The binder covers a patch of its target where a strand edge lies beside short helices, with hydrophobic side chains in the middle and charged ones around the rim. The target is a YiiX family permuted papain-like enzyme from Bacteroidota, possibly a single domain of it, and the binder is a 65-residue helical minibinder.

Target sequence: MKNLLFSLSIVLLYGCTTSSFKIDDLQPGDIIFQDVDCGPFCDAVDKVTSGYQGKDFSHCALVVEENDSLFIIEAVGKGVVKTSFTQFFSKKIAAGGTLVGRVKKQYANLAPKAAKNAFQYLGKQYDDVFDINNDKYYCSELVYETYKEANNGKEVFKLYPMTYKDPDTQAFFPIWINYFKQLNINIPEGEPGLNPGGVSKSTYLDIKPISF

Starting binder: RRKLAGQPEDPESFRLFVKLRRRMDEESYQQFAAAYGGNPDELVAAVETGKITAEFLRRELEQVQ

Folding the sequences together gives this model.
Amino acid sequence: MKNLLFSLSIVLLYGCTTSSFKIDDLQPGDIIFQDVDCGPFCDAVDKVTSGYQGKDFSHCALVVEENDSLFIIEAVGKGVVKTSFTQFFSKKIAAGGTLVGRVKKQYANLAPKAAKNAFQYLGKQYDDVFDINNDKYYCSELVYETYKEANNGKEVFKLYPMTYKDPDTQAFFPIWINYFKQLNINIPEGEPGLNPGGVSKSTYLDIKPISF
Amino acid sequence: RRKLAGQPEDPESFRLFVKLRRRMDEESYQQFAAAYGGNPDELVAAVETGKITAEFLRRELEQVQ
């Protein structure tokens, strides 16, 4: 006959994780990931990458310090620039939202070095051909180079063979065909690089949402 | 020392602006920016300098809720 089970035991697994990084607790060398809503180009970037917990990011940037003030250094269309926090957070953000990556405690010495290294890149051009072997920089390339330099030339973030193909059809996205056609170069399919999604999955980083 | 570059003198203004921005679609944001010359960069500058106050931002946030 029926027995009432009082052993409907606690099945809760408590993930004792910090829920967010507070904006006031950001530190030099922190990496901010954004799903910037910039129309079809950002959508195409989002579709070729998968980030932390499946989130897509079209942009990443470094927190730096100058004269006891925190800034952002980022590679954007007009080049590598220093951006205020109010300006940086005024961007339209898509469903992927915003996350912060901080190097894990055992690597904490790299963060202030990477932040300091970022200043030498100010004024460099945006790397519109996505070639890690030129003196131009795209957003995740800036993060890659600054941390590699902080680690005495040894990689922190890894390079991957990049793709411009739709993962569902294995055909090149039309926006990428037109992009590289306008540059009069072949699509650099399979060439080494990284995107913000790849950076956000690094085992070097603790990843959390940001709170304001 | 937790000074964010471009942070308004009243730190509440920065937080209210970010919350307000996150609740506006692009059309509403452009209309909000129009009060300061029709230019989002001028809106950001107005927040940074305190021309747009925390009290004003709080009232605007209440209206978009």
């Amino acid at each position: 006959m029926k027995n009432l089970l009082f052993s409907l035991s606690i099945v809760l697994l408590y993930g004792c994780t910090t829920s967010s990084f507070k904006i006031d607790d950001l530190q030099p060398g922190d990496i901010i990931f954004q799903d910037v809503d910039c129309g079809p180009f950002c959508d195409a970037v989002d579709k070729v990458t998968s980030g932390y917990q499946g989130k897509d990011f079209s942009h990443c940037a470094l927190v730096v310090e100058e004269n006891d003030s925190l800034f952002i250094i980022e590679a954007v269309g007009k080049g590598v620039v220093k951006t205020s926090f109010t300006q940086f957070f005024s961007k339209k953000i898509a469903a992927g939202g915003t996350l912060v990556g901080r190097v894990k405690k055992q690597y904490a010495n790299l963060a202030p070095k990477a932040a300091k290294n970022a200043f030498q890149y100010l004024g460099k051009q945006y790397d519109d051909v996505f070639d890690i072997n030129n003196d131009k920089y795209y957003c995740s390339e800036l993060v890659y180079e600054t941390y590699k330099e902080a680690n005495n030339g040894k990689e922190v973030f890894k390079l991957y063979p990049m793709t411009y193909k739709d993962p569902d059809t294995q055909a090149f996205f039309p926006i990428w065909i037109n992009y590289f056609k306008q540059l009069n170069i072949n699509i650099p399919e399979g060439e080494p690089g990284l995107n913000p999604g790849g950076v956000s999955k690094s085992t070097y980083l603790d990843i959390k949402p940001i709170s304001f | 020392r937790r000074k964010l570059a471009g942070q308004p003198e009243d730190p509440e203004s920065f937080r209210l602006f970010v919350k307000l921005r996150r609740r506006m679609d692009e059309e509403s944001y452009q209309q909000f920016a129009a009060a300061y010359g029709g230019n989002p960069d001028e809106l950001v500058a107005a927040v940074e300098t305190g021309k747009i106050t925390a009290e004003f931002l709080r009232r605007e946030l209440e209206q978009v809720q």

Nothing here is measured in a lab: the structures are predicted, and each effect is called from the prediction's assessment of the interface. Every substitution is in the binder, and each mutant is built from and compared with the current lead, initially the starting design.

What happens with lysine 3 to arginine in the N-terminal loop and tyrosine 29 to arginine in helix 2? The mutant scores far below the current lead. Lys3 makes a backbone hydrogen bond with target Leu70, and Tyr29 only grazes target Ser90; afterward, the model cannot place the binder reliably. Arginine keeps the charge and backbone at position 3, so these contacts do not explain the drop.

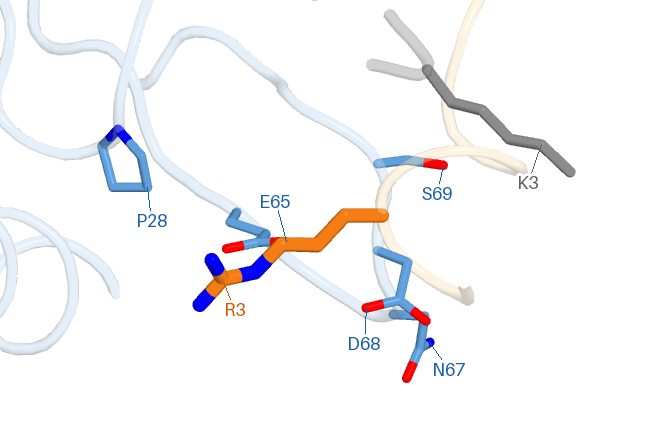
Lysine 3 to arginine, overlaid on the earlier pose near target Glu65, Asp68 and Ser69, with the old side chain gray, the new one orange and target residues blue. The close-ups each come from a single predicted structure, whose polar contacts are dashed; only those that persist from model to model count as bonds in the text.

How about phenylalanine 17 to glutamine in helix 1, with glutamate 26 to aspartate in helix 2? The calculation strongly disfavors them. Phe17 rests against target Thr86 and Ser90, and Glu26 against target Lys92, but the mutant has no dependable binding mode. Losing the broad aromatic face may matter, as may shortening the acid.

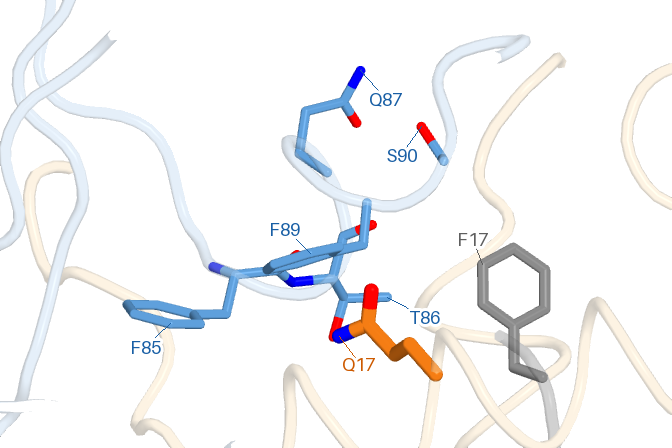
Phenylalanine 17 to glutamine, overlaid on the earlier pose near target Thr86, Phe89 and Ser90.

What comes of arginine 1 to lysine at the N-terminus and glutamine 31 to alanine in helix 2? They are predicted to boost binding, and this mutant becomes the current lead. Arg1 has no lasting contact, whereas Lys1 brushes target Asp24 and Asp25. Position 31 has no stable contact either way. Alanine suits helices, but the contacts offer little explanation for the gain.

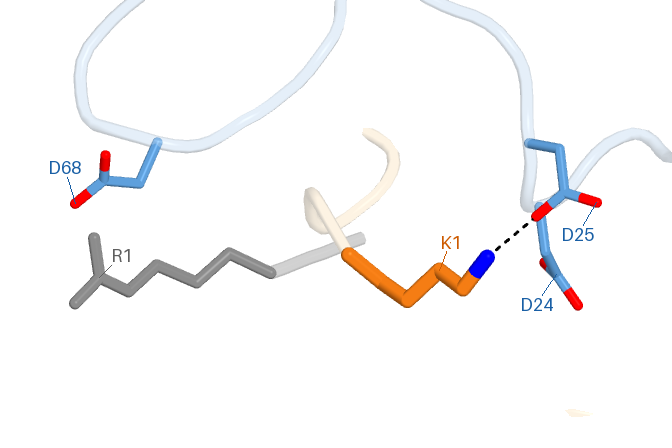
Arginine 1 to lysine, with target Asp24, Asp25 and Asp68.

How do glycine 6 to phenylalanine in the N-terminal loop and phenylalanine 17 to threonine fare? They score far below the current lead. The Gly6 backbone hydrogen bonds to target Thr86, which Phe17 also covers, and the mutant's placement is uncertain. A new ring could crowd the loop, while threonine offers less packing surface than phenylalanine.

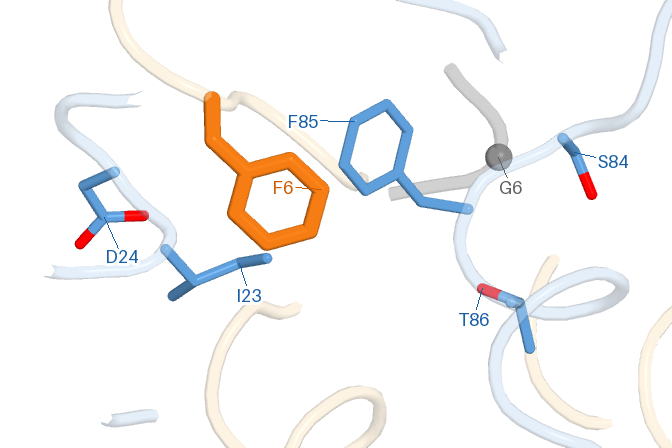
Glycine 6 to phenylalanine, overlaid on the earlier pose near target Ser84, Phe85 and Thr86.

What about leucine 4 to valine in that loop, with glutamate 26 to aspartate and tyrosine 29 to methionine? Predicted binding diminishes sharply, and no trustworthy pose emerges. In the current lead, Leu4 nestles among target Ile23, Leu70 and Phe85, while Glu26 and Tyr29 only skim the target. Valine may be too short for this hydrophobic cluster, though its effect is not isolated.

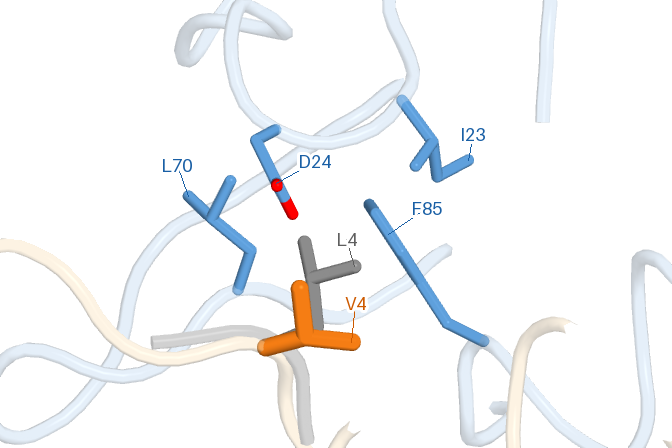
Leucine 4 to valine, with target Ile23, Leu70 and Phe85.

What follows from alanine 5 to tryptophan in the loop and arginine 15 to histidine in helix 1? The calculation disfavors the pair. Trp5 lies against target Phe71, Lys82 and Ser84, but lacks the backbone hydrogen bonds that Ala5 makes with target Leu70 and Phe85. His15 reduces a salt bridge with target Asp24 to a hydrogen bond, and both it and binder Phe14 lose touch with target Phe212. The added side-chain packing apparently cannot repay these losses.

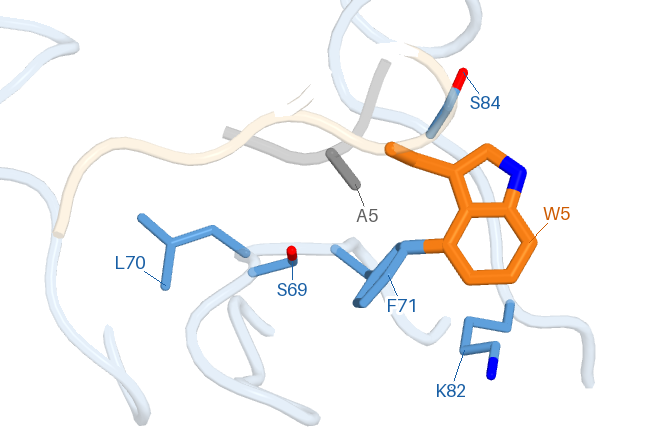
Alanine 5 to tryptophan, with target Leu70, Phe71, Lys82 and Ser84.

How does helix 3 take valine 44 to phenylalanine and glutamate 48 to asparagine? The mutant scores far below the current lead. Val44 sits against target Thr86 and Gln87, while Glu48 hydrogen bonds to target Ser84 and leans on Thr86. The model no longer settles on a pose, perhaps because the ring is too large or the amide too short.

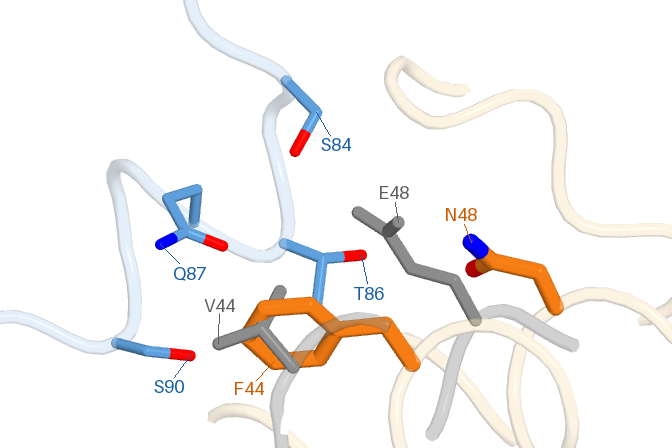
Valine 44 to phenylalanine and glutamate 48 to asparagine, with target Ser84, Thr86 and Gln87.

What is the effect of alanine 5 to leucine with glutamate 26 to tyrosine? They are predicted to diminish binding greatly. Leu5 contacts target Phe71 and Ser84 but, like tryptophan, gives up the backbone bonds to target Leu70 and Phe85. The binder also loses the Gly6 bond to target Thr86, and its packing on target Pro28 and Phe89. Tyr26 settles against target Lys92 and binder Arg21 gains a bond to the target Lys91 backbone, which seems poor compensation for a loosened loop.

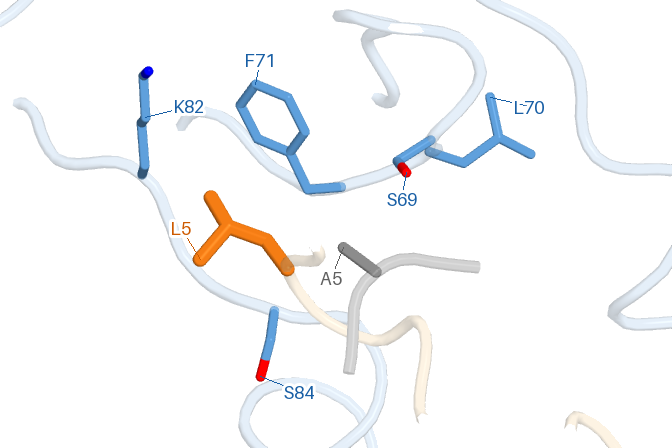
Alanine 5 to leucine, with target Leu70, Phe71 and Ser84.

What if helix 1 carries phenylalanine 14 to glutamine and arginine 22 to methionine? This mutant scores below the current lead. Phe14 packs among target Ile23, Phe85, Thr86, Phe89 and Phe212, whereas Gln14 only hydrogen bonds to the Phe85 backbone. The binder shifts: Met22 reaches target Phe89, Ile210 and Phe212, binder Val18 moves onto the hydrophobic patch, and binder Arg2 loses its salt bridge with target Glu65. The replacement packing may only partly make up for the ring.

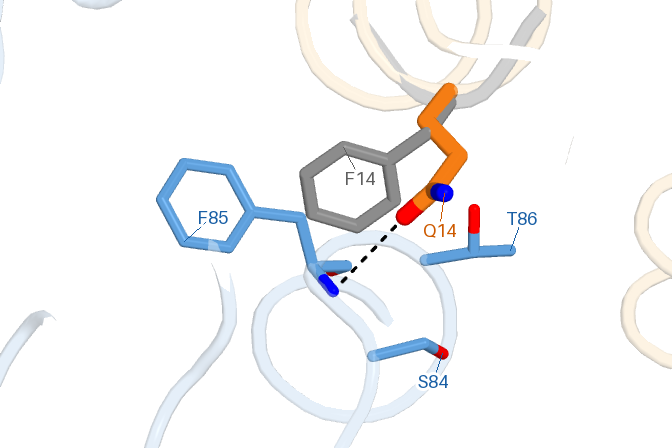
Phenylalanine 14 to glutamine, with the old binder overlaid on the new pose near target Ser84, Phe85 and Thr86.

How do arginine 22 to serine, methionine 24 to alanine and glutamate 26 to asparagine fare, spanning the turn from helix 1 to helix 2? The calculation favors them, and all three enter the current lead. Positions 22 and 24, previously without stable contacts, now make backbone hydrogen bonds to target Lys92. Asn26 packs against that lysine, which Glu26 only grazed. Binder Arg21 gains contact with target Lys91, though it also nears the like charge of Lys92. Smaller side chains may together let the turn approach more closely.

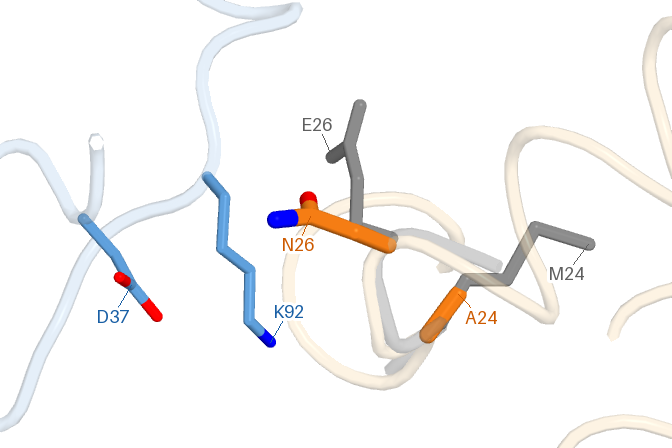
Glutamate 26 to asparagine and methionine 24 to alanine, with target Asp37 and Lys92.

What about alanine 5 to valine and glutamine 7 to valine, both in the N-terminal loop? The mutant scores above the current lead and replaces it. Val5 keeps the backbone bonds to target Leu70 and Phe85 while extending its packing from target Phe71 to Leu70 and Ser84. Position 7 touches the target only lightly, before and after. Compact, beta-branched valine favors an extended backbone, which may explain why it preserves bonds that leucine and tryptophan do not.

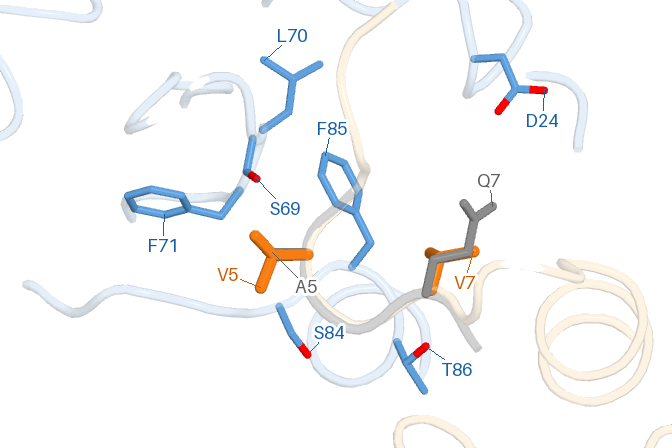
Alanine 5 to valine and glutamine 7 to valine, with target Leu70, Phe71, Ser84, Phe85 and Thr86.

What comes of glycine 6 to histidine and valine 7 to leucine, with arginine 23 to leucine in helix 1? They are strongly disfavored, and the calculation finds no reliable placement. Val7 and Arg23 make only glancing contacts in the current lead, so suspicion falls on Gly6. Its backbone bond to target Thr86 may depend on having no side chain.

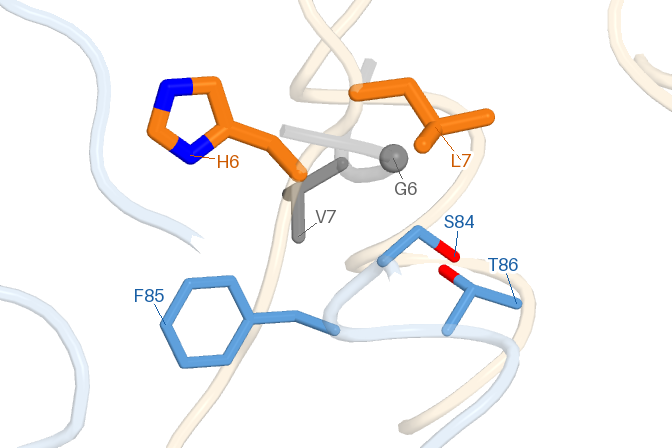
Glycine 6 to histidine and valine 7 to leucine, overlaid on the earlier pose near target Ser84, Phe85 and Thr86.

How do lysine 3 to tyrosine, glycine 6 to serine and, in helix 1, arginine 21 to glutamate perform? They score far below the current lead, with the pose unresolved. Lys3 pairs its backbone with target Asp68 and Leu70, and Arg21 bonds to the target Ser90 backbone while lying along Lys91 and Lys92. Glutamate might suit those lysines in charge, but it cannot donate that hydrogen bond. Gly6 is also replaced again, so the cause is ambiguous.

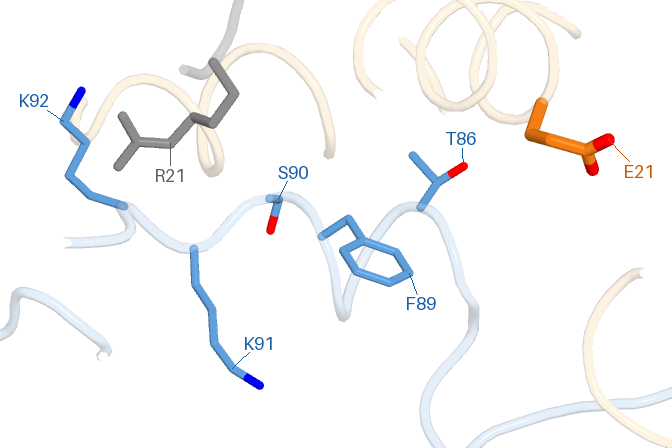
Arginine 21 to glutamate, overlaid on the earlier pose near target Ser90, Lys91 and Lys92.

What happens with leucine 4 to tryptophan and phenylalanine 14 to isoleucine? Binding is predicted to diminish steeply. Trp4 leaves the hydrophobic cluster and merely brushes target Asp24 and Leu70, while Ile14 keeps only target Ile23 of its former partners. Binder Val18 picks up target Phe89, but binder Lys3 and Val5 lose their backbone bonds to target Leu70. Shape seems to matter here as well as hydrophobicity.

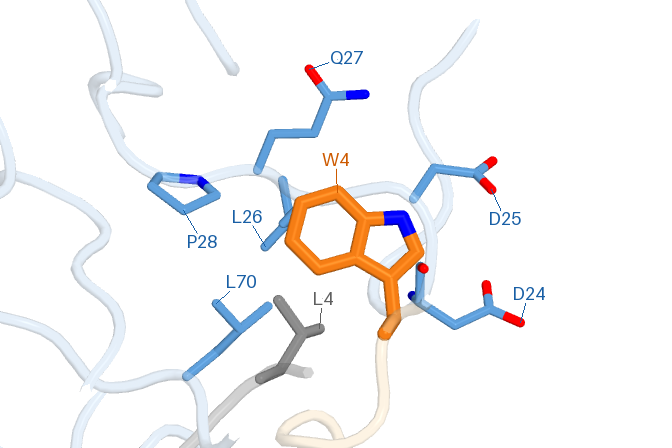
Leucine 4 to tryptophan, with the old binder overlaid on the new pose near target Asp24, Leu26 and Leu70.

What about aspartate 25 to threonine, just before helix 2, with tyrosine 29 to tryptophan? The mutant scores about level with the current lead, which is retained. Position 25 still skims target Lys92, and position 29 target Ser90. These peripheral sites appear to tolerate the pair, although binder Arg15 loses its salt bridge with target Asp24.

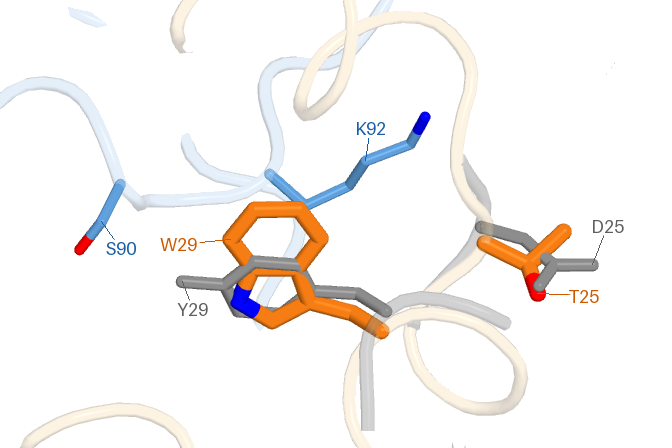
Tyrosine 29 to tryptophan and aspartate 25 to threonine, with target Ser90 and Lys92.

What follows from arginine 2 to asparagine in the N-terminal loop, with arginine 15 to glycine and valine 44 to threonine? The calculation disfavors them heavily. Asn2 contacts target Asp68 and Leu70, but loses the salt bridge to target Glu65 and the packing on Pro28. Gly15 gives up the bridge to target Asp24 and scarcely reaches Phe212, while Thr44 keeps valine's contacts. Removing both ion pairs is a plausible cause, and glycine may also weaken helix 1.

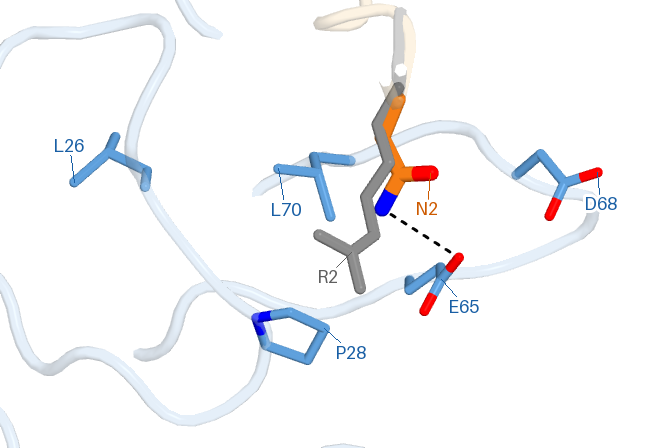
Arginine 2 to asparagine, with target Pro28, Glu65, Asp68 and Leu70.

How do phenylalanine 17 to tyrosine, asparagine 26 to glutamate and glutamate 48 to aspartate fare? They score far below the current lead, and the binder's position becomes uncertain. Asn26 only grazes target Asp37 and Lys92 in the current lead, whereas Phe17 and Glu48 both press on target Thr86. The added hydroxyl may not fit, or aspartate may fall short of the hydrogen bond to target Ser84.

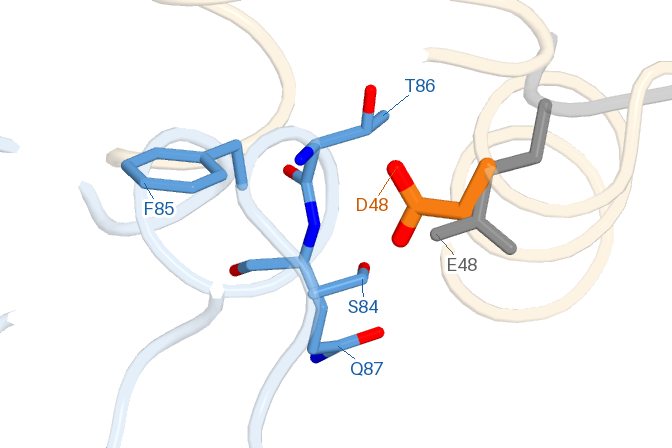
Glutamate 48 to aspartate, overlaid on the earlier pose near target Ser84, Thr86 and Gln87.

What is the effect of lysine 3 to histidine with valine 18 to phenylalanine in helix 1? They are predicted to diminish binding. His3 keeps the backbone bonds to target Asp68 and Leu70 and adds packing on Ser69. Phe18 retains valine's contact with target Phe212 and also reaches Phe89. Since contacts are gained, they leave the decline unexplained.

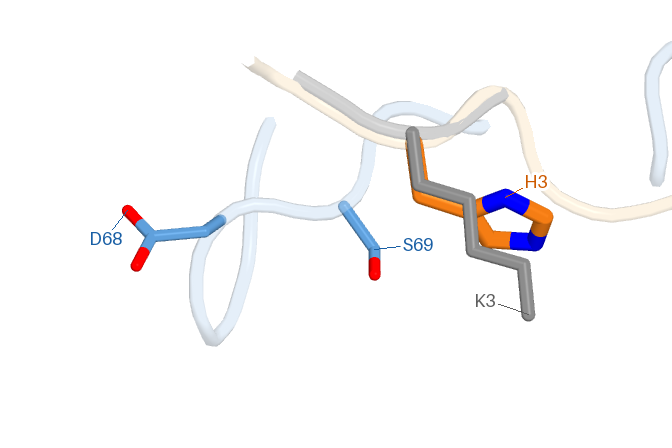
Lysine 3 to histidine, with target Asp68 and Ser69.

The best design overall scores far above the start. It carries Lys1, Val5, Val7, Ser22, Ala24, Asn26 and Ala31, and its interface is predicted with confidence.

Final binder: KRKLVGVPEDPESFRLFVKLRSRADNESYQAFAAAYGGNPDELVAAVETGKITAEFLRRELEQVQ

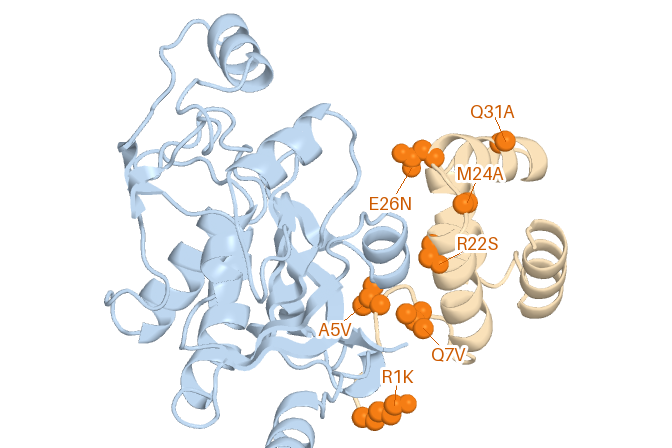
The whole final complex, with the target pale blue, the binder pale orange and side chains that differ from the start as orange spheres.

The predictions favor a binder whose N-terminal loop pairs its backbone with target Asp68, Leu70, Phe85 and Thr86. That loop does best with leucine at position 4 for the hydrophobic cluster, compact valine at 5 and glycine at 6. Helix 1 supplies Phe14 for the patch around target Ile23, Phe85, Phe89 and Phe212, with Val18 alongside and Phe17 over target Thr86 and Ser90. From helix 3, small Val44 and long, polar Glu48 cover the region around target Ser84, Thr86 and Gln87.

At the rim, the favored designs have Arg2 and Arg15 facing target Glu65 and Asp24, Arg21 bonding to the target Ser90 backbone, and small residues at 22, 24 and 26 beside target Lys92. The calculations argue against resizing Leu4, putting leucine or tryptophan at 5, adding a side chain at 6, replacing either helix 1 phenylalanine or shortening Glu48. Because every mutant combines substitutions, each of these preferences remains an inference.